User: The target is the addiction module component from Nonlabens.

Target sequence: MKKEASIIIHQLRTAVHPEKKLMEIWRELELYEDDEKEETLADLDTKRQEFMAQGDEEFGNMLEKIITDIRIGIKPPQPKNVPKRF

Starting binder: DFAELVRGVTPAEAAEIRDRMNARYDIMADRFDEDNNKMFLAIGSEDEQHREFQRMRADFEREIDAMIDAVIAEVLN

This is the structural model for those sequences.
Amino acid sequence: MKKEASIIIHQLRTAVHPEKKLMEIWRELELYEDDEKEETLADLDTKRQEFMAQGDEEFGNMLEKIITDIRIGIKPPQPKNVPKRF
Amino acid sequence: DFAELVRGVTPAEAAEIRDRMNARYDIMADRFDEDNNKMFLAIGSEDEQHREFQRMRADFEREIDAMIDAVIAEVLN
Repeated sequence: MKKEASIIIHQLRTAVHPEKKLMEIWRELELYEDDEKEETLADLDTKRQEFMAQGDEEFGNMLEKIITDIRIGIKPPQPKNVPKRF
Repeated sequence: DFAELVRGVTPAEAAEIRDRMNARYDIMADRFDEDNNKMFLAIGSEDEQHREFQRMRADFEREIDAMIDAVIAEVLN
């Protein structure tokens, strides 16, 4: 089932482990049909532009990198160990 | 600071405490993220989402504190 971009953004901004959540979302996106995947990436790119315009360049740059990597066919990397909290 | 939490224990005890705390924290973090996703989908009001998120975050921090105490007690007993 296709996940809306607003949900993806919420998950990335509120996750306890954002990098781990990002890899999970990336792997999920790779399971979409091509048209659903591109529709989702286009919606995320619109959100990226909004974040850049609001001055949140760190989050906007993170979105830009992931959108670009997915579009050029880079596969999600193996999950790295999350940073240990303790 | 982890160093302060384990002041006065042996290096073996500190390593065990750290390992248990990290394993339980990761489980708790995954559960928090799942519950947050469900909350976000279930609540339609942005103001209510924010209030509930703050409540969930406060509960999470209290559970972490309780988990720390429990792990230390388990290892030192």

All structures and binding effects here, however believable, are predictions rather than measurements. How does the first round go, with A29G and N36L in the binder?

Advisor: Predicted binding is greatly reduced, so the starting design remains the current lead. In the binder's second helix, Ala29 rests against target Val16, and Asn36 hydrogen-bonds to target His10 and Thr14. The variant cannot be placed reliably on the target. Glycine tends to loosen a helix and leucine's side chain cannot hydrogen-bond, so either change could be responsible.

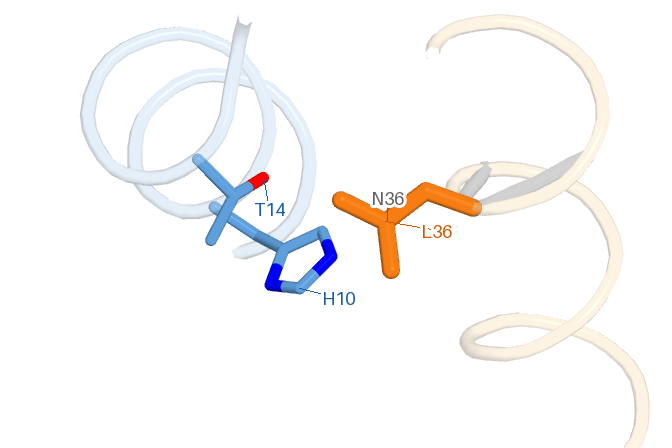
N36L overlaid on the earlier design's pose, with the old side chain gray, the new one orange, and target His10 and Thr14 blue. The close-ups each come from a single predicted structure, whose polar contacts are dashed; the discussion ignores those that don't recur across predictions.

User: What about D26N with L41I?

Advisor: This pair ranks higher and becomes the current lead. Binder Asp26 forms a salt bridge with target Lys84, whereas neutral Asn26 hydrogen-bonds to target His17 and the backbone of Pro83. Further along the second helix, Ile41 meets target Ile7 just as leucine does. Elsewhere, the binder adds packing against target Lys21 and His10, but loses Asn37's bond to target Gln11 and Met67's contact with target Phe86. Neither change can be credited alone.

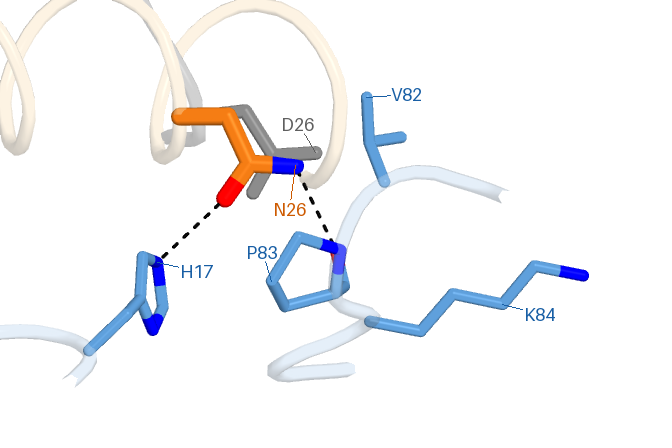
D26N beside target His17, Val82, Pro83 and Lys84.

User: How do D30R and R57Y fare on that background?

Advisor: They score far below the current lead and are dropped. Binder Asp30 pairs with target Lys20, although it also lies near the like-charged target Glu24. Arg57, in the binder's third helix, only grazes target Val16. No dependable pose emerges for the variant. Turning a salt bridge into two neighbouring positive charges is a plausible cost, but the tyrosine may contribute.

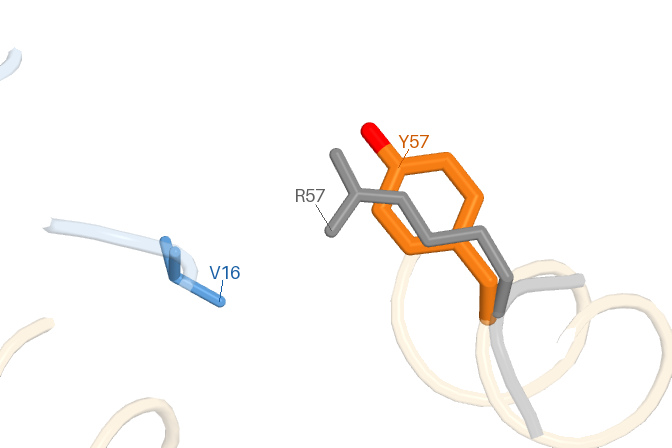
R57Y near target Val16, overlaid on the earlier design's pose.

User: What happens with R18K and I64V?

Advisor: Predicted binding is improved, and both changes carry forward. Binder Lys18 still lies against Phe86, the target's last residue, but lacks arginine's hydrogen bond to its backbone. In the third helix, Val64 brushes target Arg85 and Phe86, where isoleucine has no consistent contact. Binder Asn37 also regains its bond to target Gln11, and binder Asp30 sits clear of target Glu24 in this model. These small shifts do not clearly explain the gain.

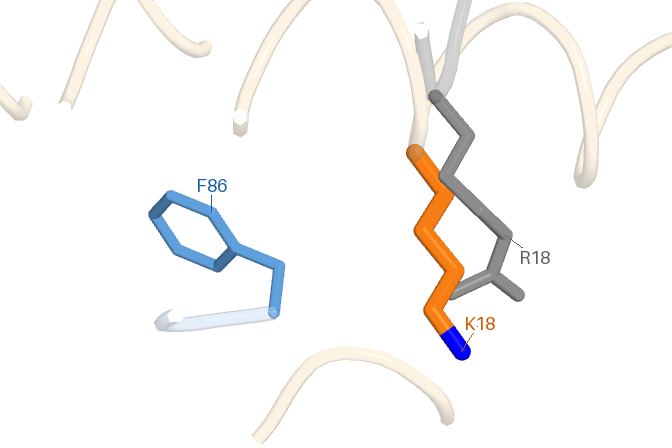
R18K beside target Phe86.

User: And a round with N26V and F40H?

Advisor: The predicted effect is strongly negative, so neither is kept. In the current lead, Asn26 bonds to target His17 and Pro83, while Phe40 covers Ser6, Ile7 and His10 on a target helix. The variant's placement is too uncertain to read contacts from. Valine gives up the hydrogen-bonding amide and histidine offers a smaller, more polar ring, but this round cannot separate their effects.

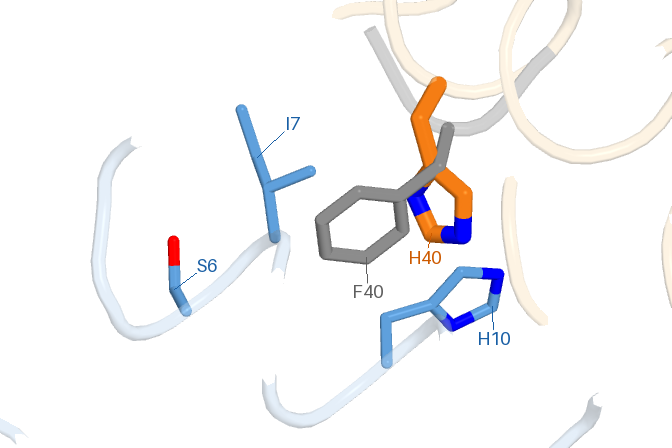
F40H overlaid on the earlier design's pose, with target Ser6, Ile7 and His10.

User: What does D33E do by itself?

Advisor: It ranks far lower, and the binder keeps Asp33. Aspartate fits against target Ala15 and Lys21 and hydrogen-bonds to the backbone of target Val16. Glutamate retains the Ala15 and Val16 contacts, adding a bond to the backbone of target His17 and a salt bridge with target Lys21. The contacts look favorable and do not explain the result. Perhaps the longer, more flexible side chain is costly to fit so near the target's backbone.

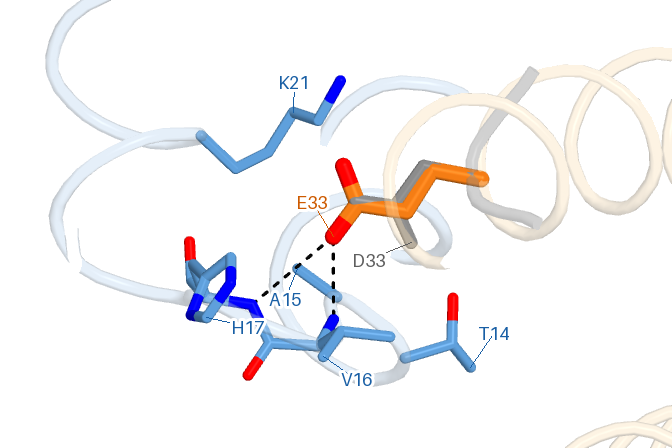
D33E among target Thr14, Ala15, Val16, His17 and Lys21.

User: How does N37T compare?

Advisor: It is predicted to boost binding and joins the current lead. Binder Asn37 both hydrogen-bonds to target Gln11 and presses against it, while Thr37 keeps just the bond. A compact side chain with fewer ways to rotate may make that bond at less cost, though the contacts alone show no advantage.

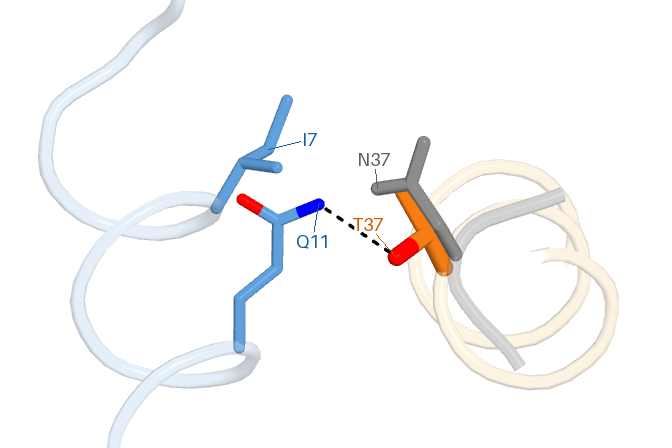
N37T near target Ile7 and Gln11.

User: What is the effect of F32W?

Advisor: Predicted binding is essentially unchanged, so Phe32 stays. Either ring reaches from the binder's second helix to target Val16. Phenylalanine apparently covers this small hydrophobic side chain well enough, and the larger ring finds no additional partner.

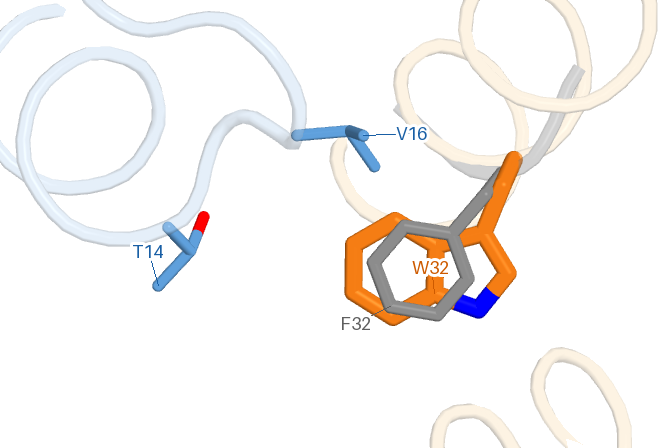
F32W beside target Thr14 and Val16.

User: Where does E61R rank?

Advisor: Far below the current lead, which retains Glu61. This third-helix glutamate only skims target Arg85, and arginine makes no lasting contact. Binder Thr37 gains packing against target Gln11, but binder Lys18 and Met21 lose theirs against target Phe86, as does binder Asn22 against target Lys84. A positive charge near the target's basic tail may push that segment out of place.

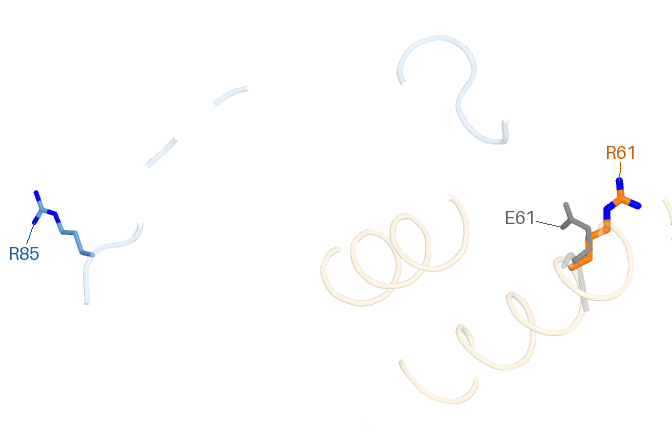
E61R near target Arg85.

User: What about N26I?

Advisor: It scores about level with the current lead and is not adopted. Binder Asn26's hydrogen bonds to target His17 and Pro83 give way to a hydrophobic contact with target Val82, which may compensate. Those bonds thus seem dispensable, casting more suspicion on F40H in the earlier pairing with N26V.

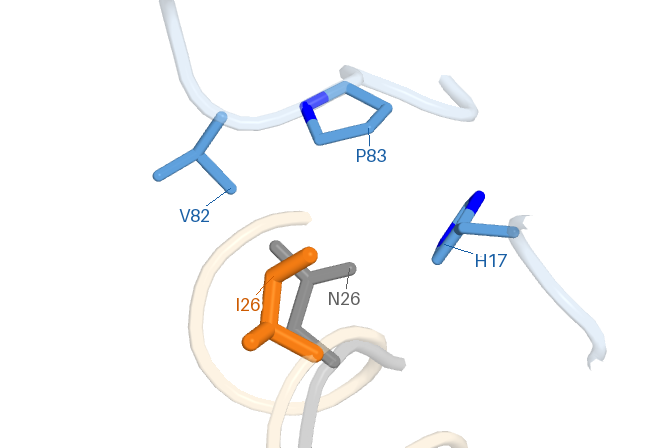
N26I with target His17, Val82 and Pro83.

User: How does the round with Y25S turn out?

Advisor: Predicted binding is reduced, so Tyr25 remains. Its ring extends from the binder's second helix across target Val16, His17, Arg85 and Phe86, whereas serine scarcely reaches His17. Binder Lys18 and Asn22 also lose contacts with the target's tail. The large ring probably helps seat two separate stretches of the target together.

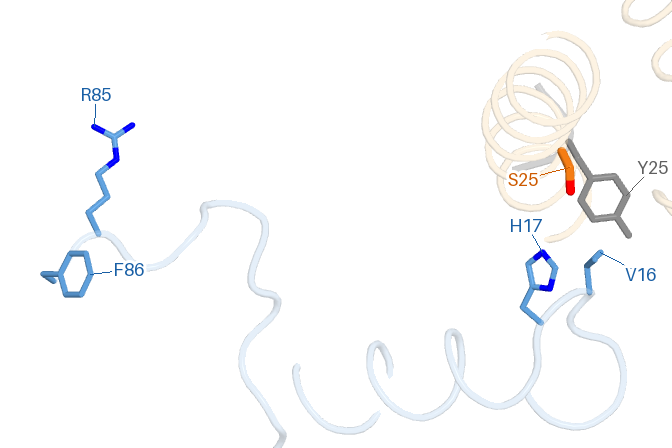
Y25S among target Val16, His17, Arg85 and Phe86.

User: And N22Y together with Y25L?

Advisor: The pair ranks lower and is set aside. Binder Asn22 nestles against target Lys84 and Phe86 and bonds to the backbone of Arg85 and Phe86, but tyrosine there finds no stable partner. Binder Leu25 retains only a faint touch on target His17. Binder Met21 and Ile68 also come away from target Phe86, and binder Asn26 loses its bond to target His17. A looser hold on the tail is the likely cause, with each change's share unknown.

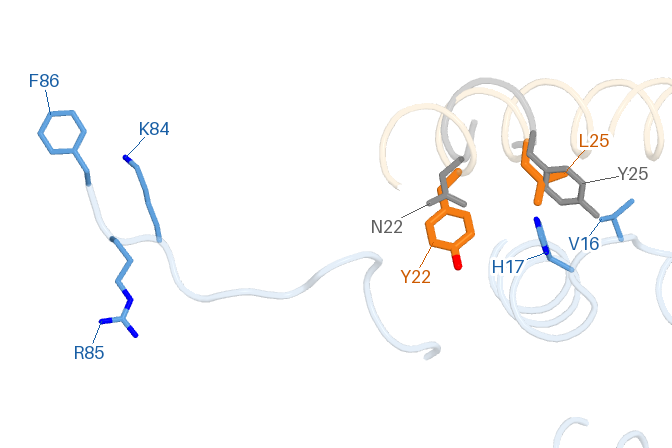
N22Y and Y25L with target Val16, His17, Lys84, Arg85 and Phe86.

User: What comes of M21A and N36D?

Advisor: The predicted effect is roughly neutral, and the current lead stands. Binder Ala21 still meets target Phe86, which gains a contact with binder Phe2 and loses one with binder Lys18. Binder Asp36 preserves asparagine's hydrogen bonds to target His10 and Thr14, presumably because it has nearly the same shape and can also accept such bonds.

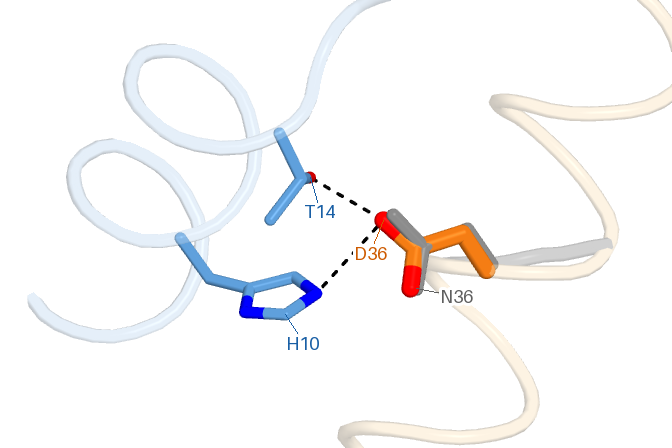
N36D beside target His10 and Thr14.

User: What if the change is N36H?

Advisor: That is predicted to diminish binding, so the binder keeps Asn36. Histidine leans on target His10 and Thr14 without hydrogen-bonding to either. Binder Thr37 gains packing against target Gln11, but binder Phe32, Asp33 and Phe40 lose contact with target Val16, Lys21 and Ser6, respectively. The ring may be too bulky for a site suited to a short polar group.

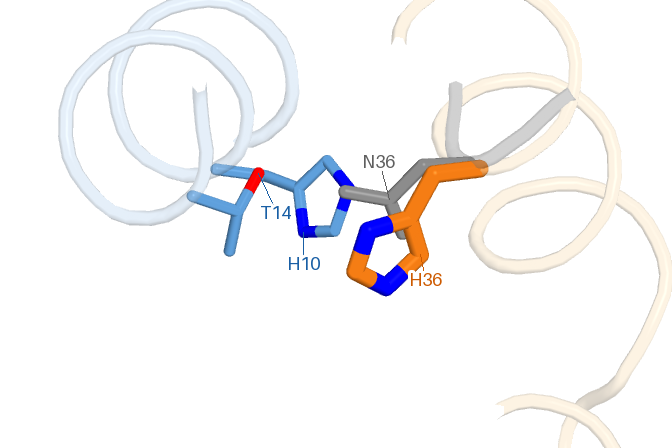
N36H beside target His10 and Thr14.

User: How do N26Y and F40S do?

Advisor: They rank much lower, and neither carries forward. Binder Tyr26 trades asparagine's hydrogen bonds for packing against target His17, Lys20 and Val82, and nearby contacts rearrange. Binder Ser40 reaches target His10 but not Ser6 or Ile7, both of which phenylalanine covers. Losing that coverage is a reasonable explanation, although the tyrosine cannot be ruled out.

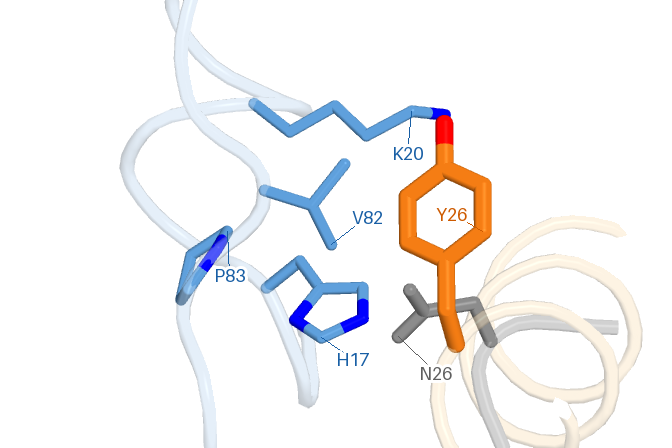
N26Y among target His17, Lys20, Val82 and Pro83.

User: What about F40V with F60Y?

Advisor: Predicted binding is sharply reduced, and both phenylalanines stay. Binder Val40 touches only target His10, and its neighbour Ile41 loses target Ile7. In the third helix, Tyr60 meets target Val16 as phenylalanine does. The lost contacts point toward valine being too small, but accommodating tyrosine's hydroxyl could also carry a cost.

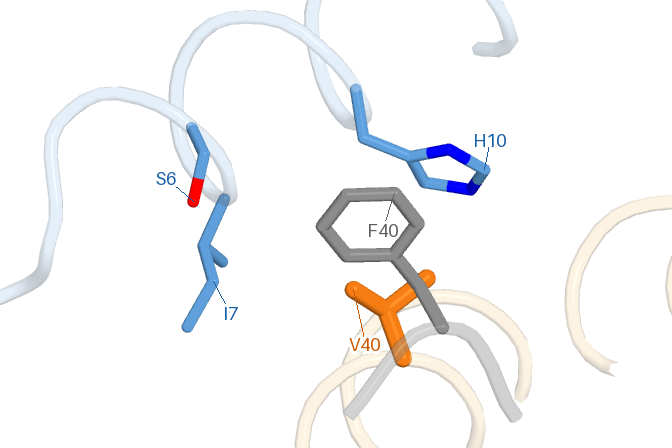
F40V with target Ser6, Ile7 and His10.

User: What does F60E do?

Advisor: It scores far below the current lead and is discarded. Binder Phe60 sits against target Val16, while glutamate holds no regular contact. The pose shifts, and binder Lys18, Met21 and Asn22 lose packing against the target's tail. A charge in this hydrophobic spot probably disturbs how the whole binder sits.

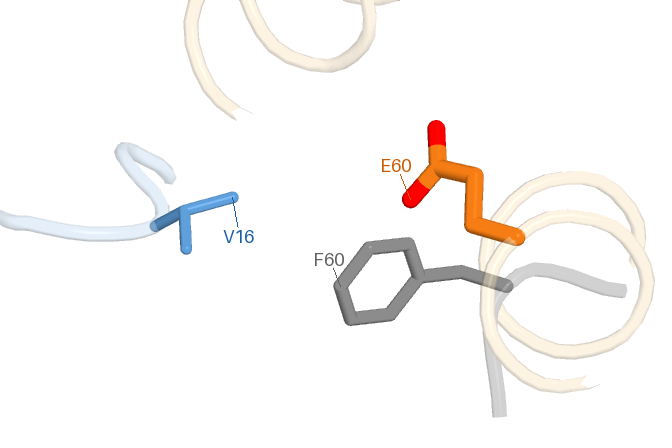
F60E near target Val16.

User: And F40L?

Advisor: The predicted effect is large and negative, so the binder retains Phe40. Its ring spans target Ser6, Ile7 and His10, whereas the leucine variant has no trustworthy bound arrangement. This isolated change suggests that being hydrophobic is not enough here. A need for a broad, nonpolar ring would also fit the paired rounds with histidine, serine and valine.

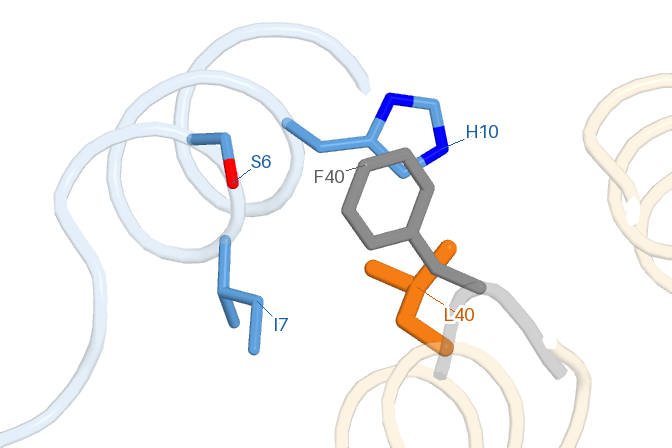
F40L overlaid on the earlier design's pose, near target Ser6, Ile7 and His10.

User: Which design ranks highest overall?

Advisor: The one carrying R18K, D26N, N37T, L41I and I64V. It scores far above the start, and its interface is predicted with confidence.

Its sequence: DFAELVRGVTPAEAAEIKDRMNARYNIMADRFDEDNTKMFIAIGSEDEQHREFQRMRADFEREVDAMIDAVIAEVLN

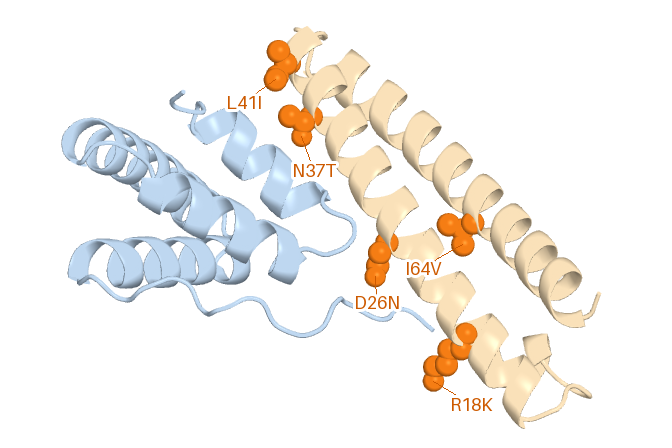
The whole final complex, with the target pale blue, the binder pale orange, and side chains that differ from the start as orange spheres.

User: What does this target want from a binder?

Advisor: The predictions favor an interface carried by the binder's second helix and supported by its third. Aromatic side chains stand out: Phe40 against target Ser6, Ile7 and His10, Tyr25 between the target's Val16 loop and its tail, and Phe60 against target Val16.

Among these, the models prefer short polar side chains. Binder Asp33 bonds to the backbone of target Val16, Asn36 to target His10 and Thr14, and Thr37 to target Gln11. Binder Asn22 holds the tail's backbone and Asp30 pairs with target Lys20, though neither is changed in isolation. There is more latitude at other binder positions, since Ile26, Trp32, or Ala21 together with Asp36 leave predicted binding about the same.

The predictions argue against shrinking the binder's rings at 25 or 40, lengthening Asp33, putting histidine at 36, introducing an acid at 60, or placing a positive charge at 61 near the target's basic tail. They favor side chains of the right length and shape, even over ones that make more contacts.